Side chains at the interface between a minibinder and LpoB

An arginine stands out on one helix of the target, offering a binder both a charged tip for hydrogen bonding and a long hydrocarbon stem for packing. The target is penicillin-binding protein activator LpoB from Xenorhabdus nematophila, and its partner here was a helical minibinder of 64 residues. All structures and binding effects described below were inferred by computation, and none was measured.

Target sequence: CVLPEATQQPAPVTPVEPKEKQETTPIEPSEKVLQPPKIQSINWNGIVQPLIEEMAKAHGVETGKVLLVDSVKNNTNGSLRTLKATEAIIDAISNKHIFQIVSRSQIHLARQALGLSTEDSLGLRSKSIGLARYLSADYVLYSVVSSNKGQRDLEMQLMLVKTGEILWSGHRDIN

Starting binder: SEARRRRRMLQRNLRMSEELIRELERHLEENRRAGRMTEKQIRFIEDMLRPLKARRDEVRAMLR

Predicted complex (target, then binder):
Amino acid sequence: CVLPEATQQPAPVTPVEPKEKQETTPIEPSEKVLQPPKIQSINWNGIVQPLIEEMAKAHGVETGKVLLVDSVKNNTNGSLRTLKATEAIIDAISNKHIFQIVSRSQIHLARQALGLSTEDSLGLRSKSIGLARYLSADYVLYSVVSSNKGQRDLEMQLMLVKTGEILWSGHRDIN
Amino acid sequence: SEARRRRRMLQRNLRMSEELIRELERHLEENRRAGRMTEKQIRFIEDMLRPLKARRDEVRAMLR
């Protein structure tokens, strides 16, 4: 039985190039995007993994409880891909099976329900705790990248939502 | 020593708690005065403040 593979039309996955189903965009050899020489990808997984292992061993941390992981804050003068950092944190925690993690869609809906604007100047820590309280989380993980004399550092604080107390904090140099 | 480390941790947590309480109270006052909060939103902030204030007072007593 001949597979109805459309070769050209569904873009052949160039096989020795491969074979690909329908594809409206050509496979371009990843366009050589000339990146500024100073942009280097950050190994977020390598940075966050040790921090998450430390966090899991902290006194007062109970497994199975609900955690809100807030988006990583960029407190540097430069551009950072903090979404990737946040995703790496969530992935590391998920792989340890330590907590139930509040979904980002729930966080988005909670911001709307609380009437919090992204432009409001209510402190970022206060907003994180309020969101976590609204979503009935037990803990919130608050993370900030800061810079001093060109050295960037990721700091994390695990806070008990009911009291605002820091149960654990840790940090790692990024580069 | 371990006792000094514990005391410094309590002091740090107290400062953080006091700042959080101040921010929430200012937020409540400003938005309530401007008519931008529903009764449900007001109650939510007040319910947040209660355990925060109780713990703050407890830590203050520990540090005396």

That arginine, target R133, lay against F44, D47 and M48 of the binder's second helix, while binder P51, L52 and R55 followed the target loop from K162 to E165. The binder's first helix presented N13, M16, L20, E23 and H27. This design served as the current lead until a variant surpassed it.

For the E23S variant, binding to the target was predicted to deteriorate. The glutamate, on the first helix, had hydrogen-bonded to target S126 and the backbone of G123. Serine kept only the S126 bond, probably because it was too short to bridge the pair. A new bond from binder R12 to target S169 did not compensate, and the glutamate stayed.

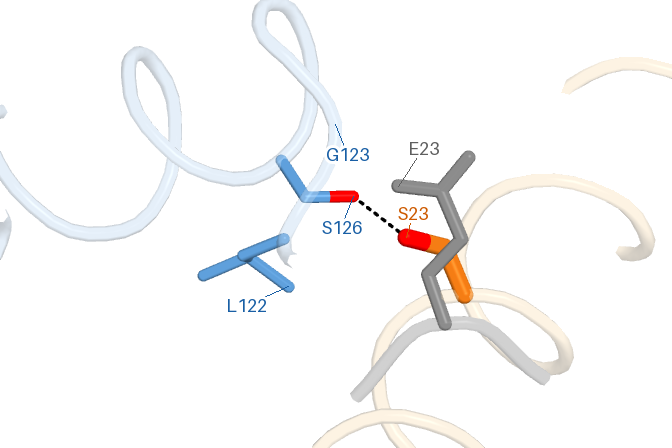
E23S beside target L122, G123 and S126, with the old side chain in gray, the new one in orange and target residues in blue. Throughout, dashed lines are the polar contacts of just the one model drawn; the description keeps to bonds found in a majority of the models.

With the current lead as the baseline, F44W kept predicted affinity about level. On the second helix, phenylalanine had rested against target L114, R133 and Y134. Tryptophan gave up R133, reached L116, L122 and G130, and hydrogen-bonded to the G130 backbone. The patch apparently had room for a larger ring without rewarding it, and the replacement was not kept.

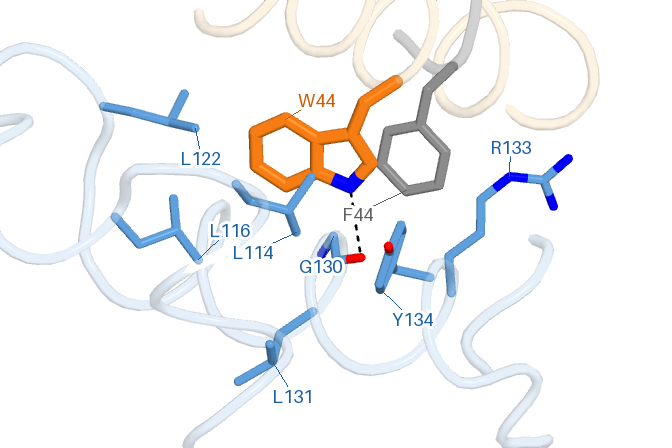
F44W among target L114, L116, L122, G130, R133 and Y134.

N13W lowered modelled binding sharply. The asparagine, on the first helix, had touched target E165 and hydrogen-bonded to the backbone of I166. With tryptophan, the binder could not be placed reliably. A small amide suits an exposed stretch of backbone, and a bulky indole probably could not take over that role.

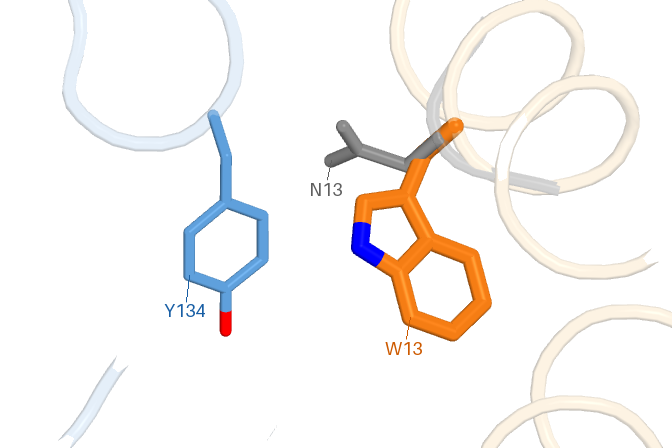
N13W near target Y134, with the old binder laid onto the new pose.

E23M and L52E together left predicted affinity greatly diminished versus the current lead. No dependable pose emerged. Methionine could not supply the glutamate's hydrogen bonds to target G123 and S126, and L52E put a charge where a second-helix leucine had leaned on target T163. Either replacement, or both, could have caused the loss.

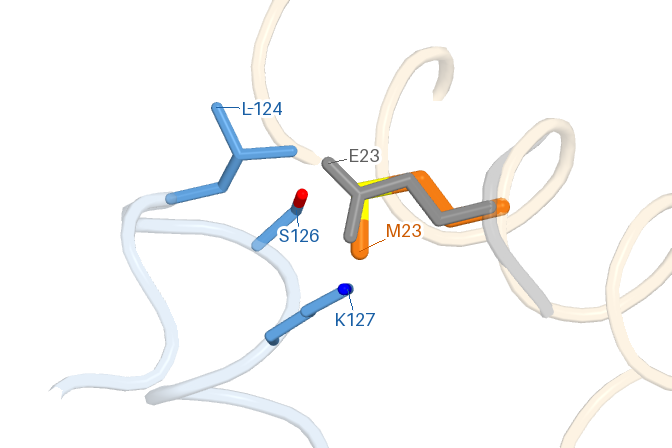
E23M near target L124, S126 and K127, with the old binder superimposed on the new pose.

The thing to know about F44L is that it weakened the computed interaction. Leucine still met target L114, R133 and Y134, and even added G130, so the contacts alone did not explain the decline. One possibility is that a flat aromatic ring fitted against arginine and tyrosine better than a branched side chain did.

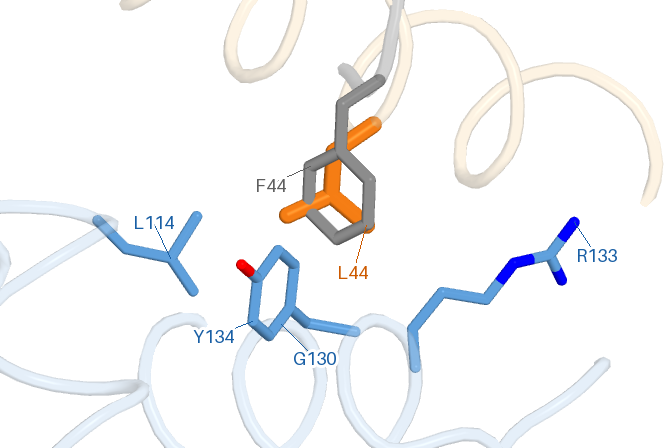
F44L with target L114, G130, R133 and Y134.

F44Q was predicted to weaken binding severely. Glutamine put a polar amide in place of the ring that had covered target L114, R133 and Y134, and the binder's position became uncertain. Read alongside tryptophan and leucine, this suggested that the patch favored a hydrophobic partner, preferably an aromatic one.

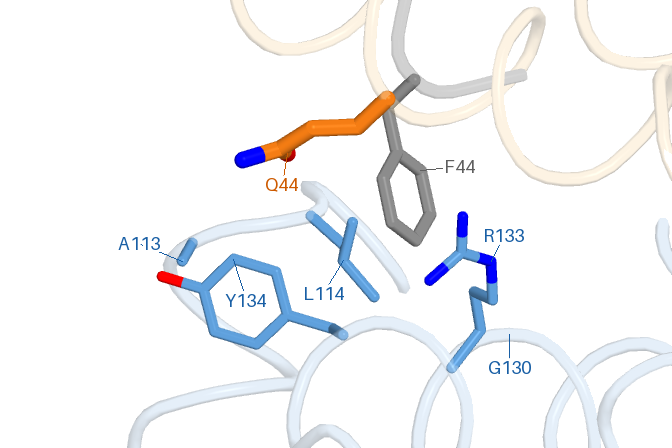
F44Q with target A113, L114, G130, R133 and Y134.

For the L52N variant, predicted binding slipped slightly. The leucine had touched target T163, whereas the asparagine, in a different overall pose, hydrogen-bonded to target R133 and the backbone of G130. Because the binder had moved, these bonds were not simple additions to the old interface. The leucine was retained.

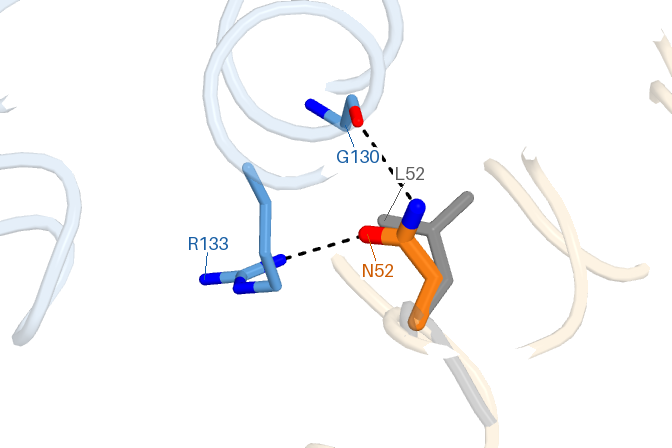
L52N beside target G130 and R133, with the old binder laid onto the new pose.

Against the current lead, N13F lowered predicted affinity by a wide margin, and the model settled on no trustworthy arrangement. A phenyl ring cannot form the asparagine's hydrogen bond to the backbone of target I166. As with tryptophan, added bulk and the missing amide were plausible causes.

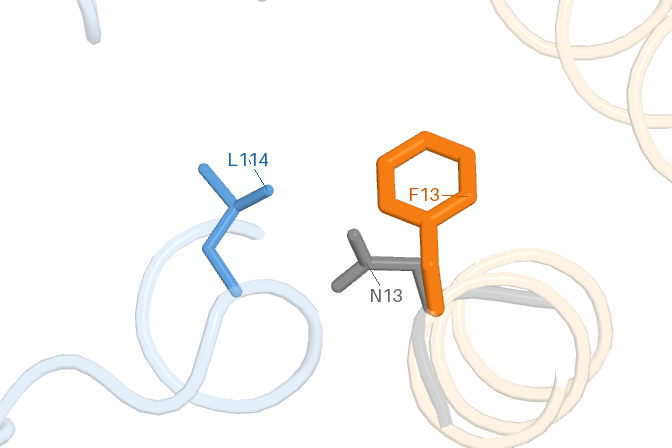
N13F near target L114, with the old binder overlaid on the new pose.

M16V raised computed binding. On the first helix, methionine had lain against target R125 and I166. Valine kept only R125, but binder L20 now also reached R125, and binder R12 hydrogen-bonded to target S169. The compact side chain may have let its neighbors settle more favorably. This variant became the current lead.

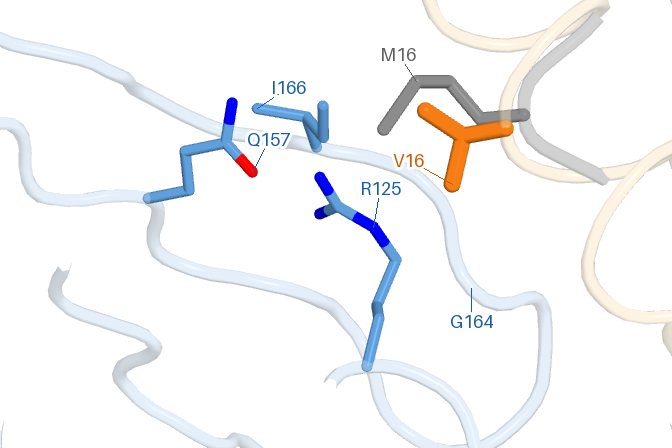
M16V among target R125, Q157, G164 and I166.

N13L with H27Y left expected affinity far below that of the new lead. On the first helix, N13 had bonded to the backbone of target I166, while H27 had hydrogen-bonded to target E119 and S121 and touched L122. The variant had no reliable pose. Losing the asparagine fitted the earlier results at position 13, but the tyrosine's share could not be separated.

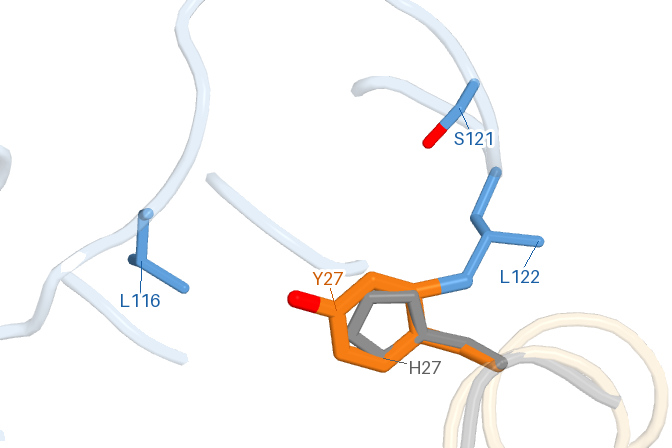
H27Y near target L116, S121 and L122, with the old binder laid onto the new pose.

The point about M48Q with R55N is that the pair greatly weakened the modelled interaction. On the second helix, methionine had covered target I129, G130 and R133, and arginine had touched target T163 and formed a salt bridge with E165. The amides offered less hydrophobic surface and no charge, which may explain why no convincing complex was found.

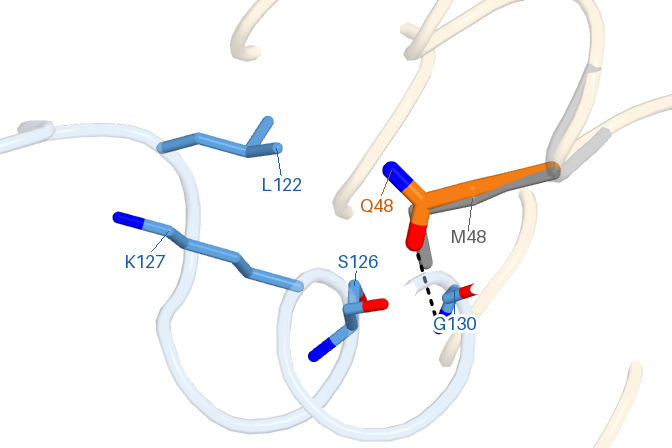
M48Q near target L122, S126, K127 and G130, with the old binder superimposed on the new pose.

E23D was predicted to strengthen binding slightly. Aspartate preserved the hydrogen bonds to target S126 and the G123 backbone, and added packing against L122 and S126. Unlike serine, it shortened the side chain while keeping the carboxylate, which perhaps gave a snugger, less flexible fit. It joined M16V in the current lead.

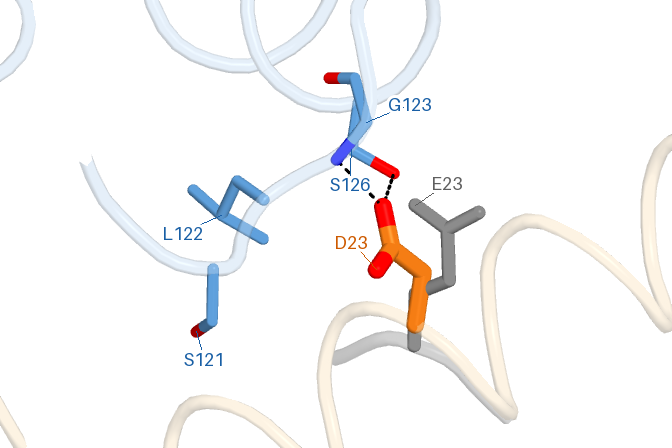
E23D beside target S121, L122, G123 and S126.

For the variant carrying E30S and Q41V, predicted binding persisted about unchanged. On the first helix, serine lost the glutamate's glancing contact with target S121. On the second, valine just grazed target A113 and L114, where glutamine had made no lasting contact. Both positions seemed peripheral, and neither replacement was carried forward.

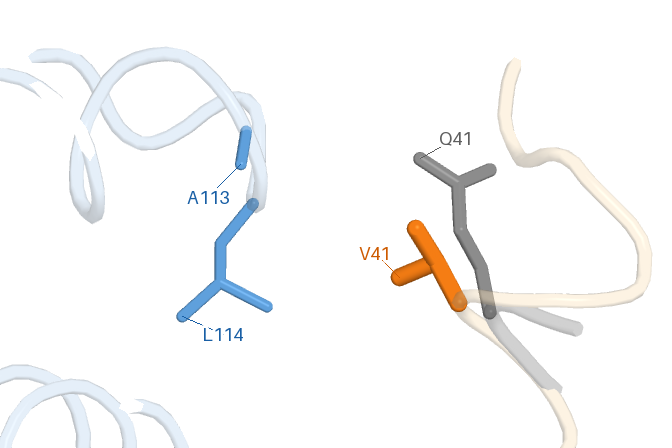
Q41V beside target A113 and L114.

Relative to the current lead, L20M kept computed affinity near baseline. This first-helix leucine had nestled against target R125, S126 and I129, whereas methionine met R125 and G164. One set of packing partners apparently substituted for the other, and the leucine stayed.

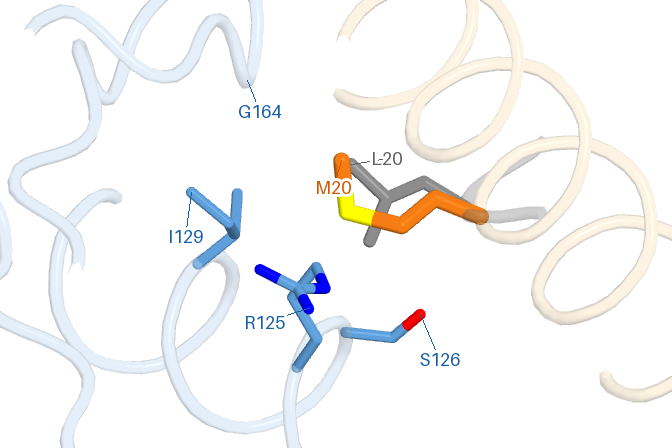
L20M among target R125, S126, I129 and G164.

R26E with M48N lowered predicted binding steeply. On the first helix, glutamate lost the arginine's hydrogen bond to the backbone of target S121. Asparagine at 48 hydrogen-bonded to target R133 but gave up the packing across I129, G130 and R133, and binder F44 lost contact with R133 and Y134. A polar residue at 48 again looked costly, although no variant tested one alone.

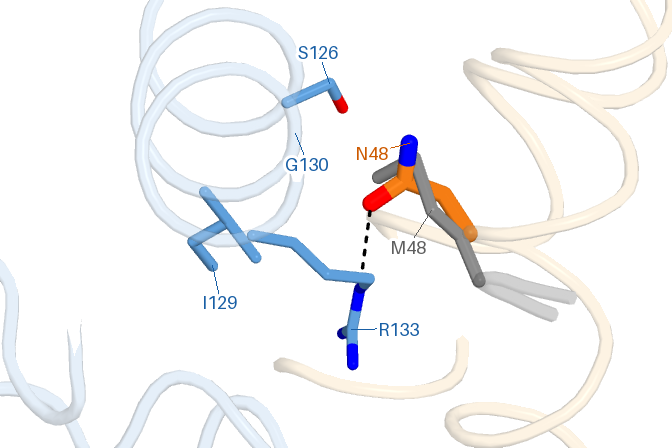
M48N with target S126, I129, G130 and R133.

M48L with R55F improved predicted affinity over the current lead. Leucine kept only target R133 from the methionine's partners, and phenylalanine lay against target T163 and E165 without the arginine's salt bridge. Elsewhere, binder R12 gained a salt bridge with target E155, and binder N13 and V16 packed against target I166, though binder D23, F44 and L52 each lost some packing. The benefit may have come from this redistribution, and neither replacement could be credited alone. Both entered the current lead.

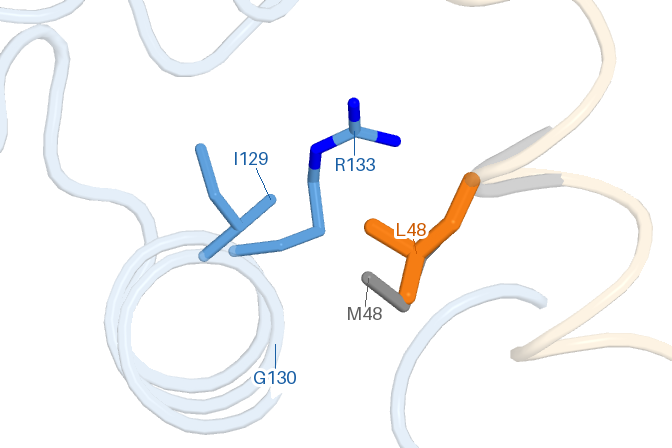
M48L beside target I129, G130 and R133, with the old binder laid onto the new pose.

The thing to know about M9Y with L20M is that the pair left the modelled interaction much as it was. Early in the first helix, M9 had only brushed target I166 and S169. Tyrosine touched target H59 and hydrogen-bonded to E165 and the I166 backbone, while methionine at 20 kept R125 but lost S126. The salt bridge from binder R12 to target E155 also disappeared, perhaps offsetting the gains. The lead did not change.

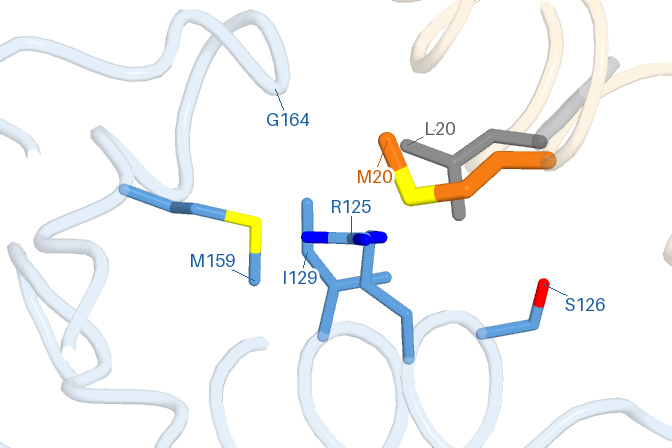
L20M among target R125, S126, I129, M159 and G164.

M9Y alone was predicted to leave binding essentially unchanged. Tyrosine again bonded to target E165 and the I166 backbone, but binder R12 lost its links to target E155 and S169. New polar contacts seemed to come at the expense of existing ones, and the replacement was set aside.

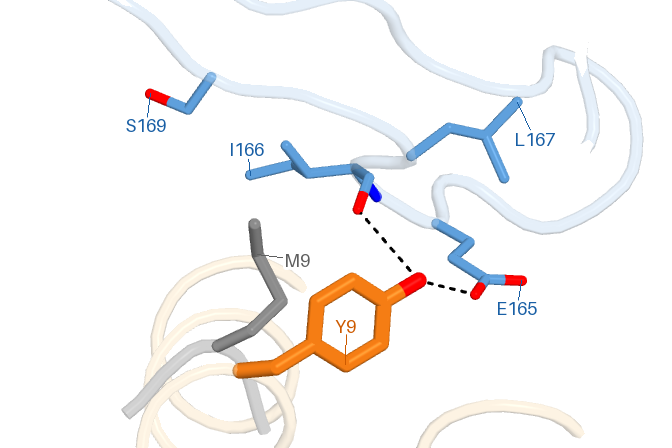
M9Y beside target E165, I166, L167 and S169.

The best design overall carried M16V, E23D, M48L and R55F. Its predicted binding was far better than that of the starting design, and its interface was modelled with confidence.

Final binder: SEARRRRRMLQRNLRVSEELIRDLERHLEENRRAGRMTEKQIRFIEDLLRPLKAFRDEVRAMLR

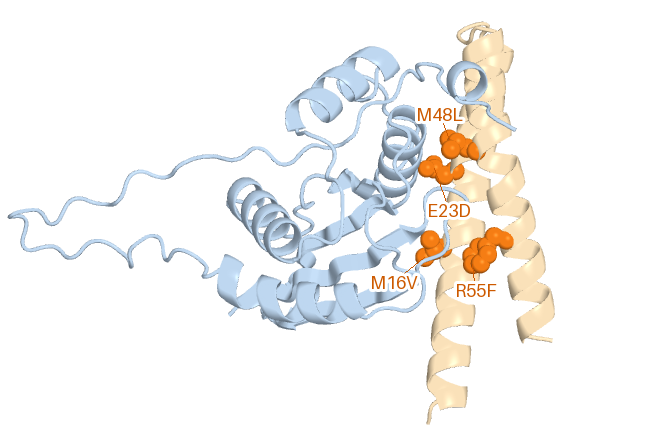
The whole final complex, with the target in pale blue, the binder in pale orange and the side chains that differ from the start as orange spheres.

On the binder's first helix, the predictions favored small polar groups matched to the target's backbone: asparagine at 13 for I166, and a carboxylate at 23 for G123 and the nearby S126, with aspartate slightly ahead. Between them, a compact valine at 16 and either leucine or methionine at 20 suited target R125. Binder R12 and H27 flanked this row with polar contacts, though neither was replaced on its own.

On the second helix, the predictions favored an aromatic ring at 44 against target G130 and Y134, and a hydrophobic residue at 48 against R133. The preferred combination paired leucine at 48 with phenylalanine at 55 over target T163 and E165. They argued against large hydrophobic residues at 13, removing the carboxylate at 23, and leucine or especially glutamine at 44. Polar residues at 48 and 52 also looked best avoided, although that evidence came mostly from paired replacements.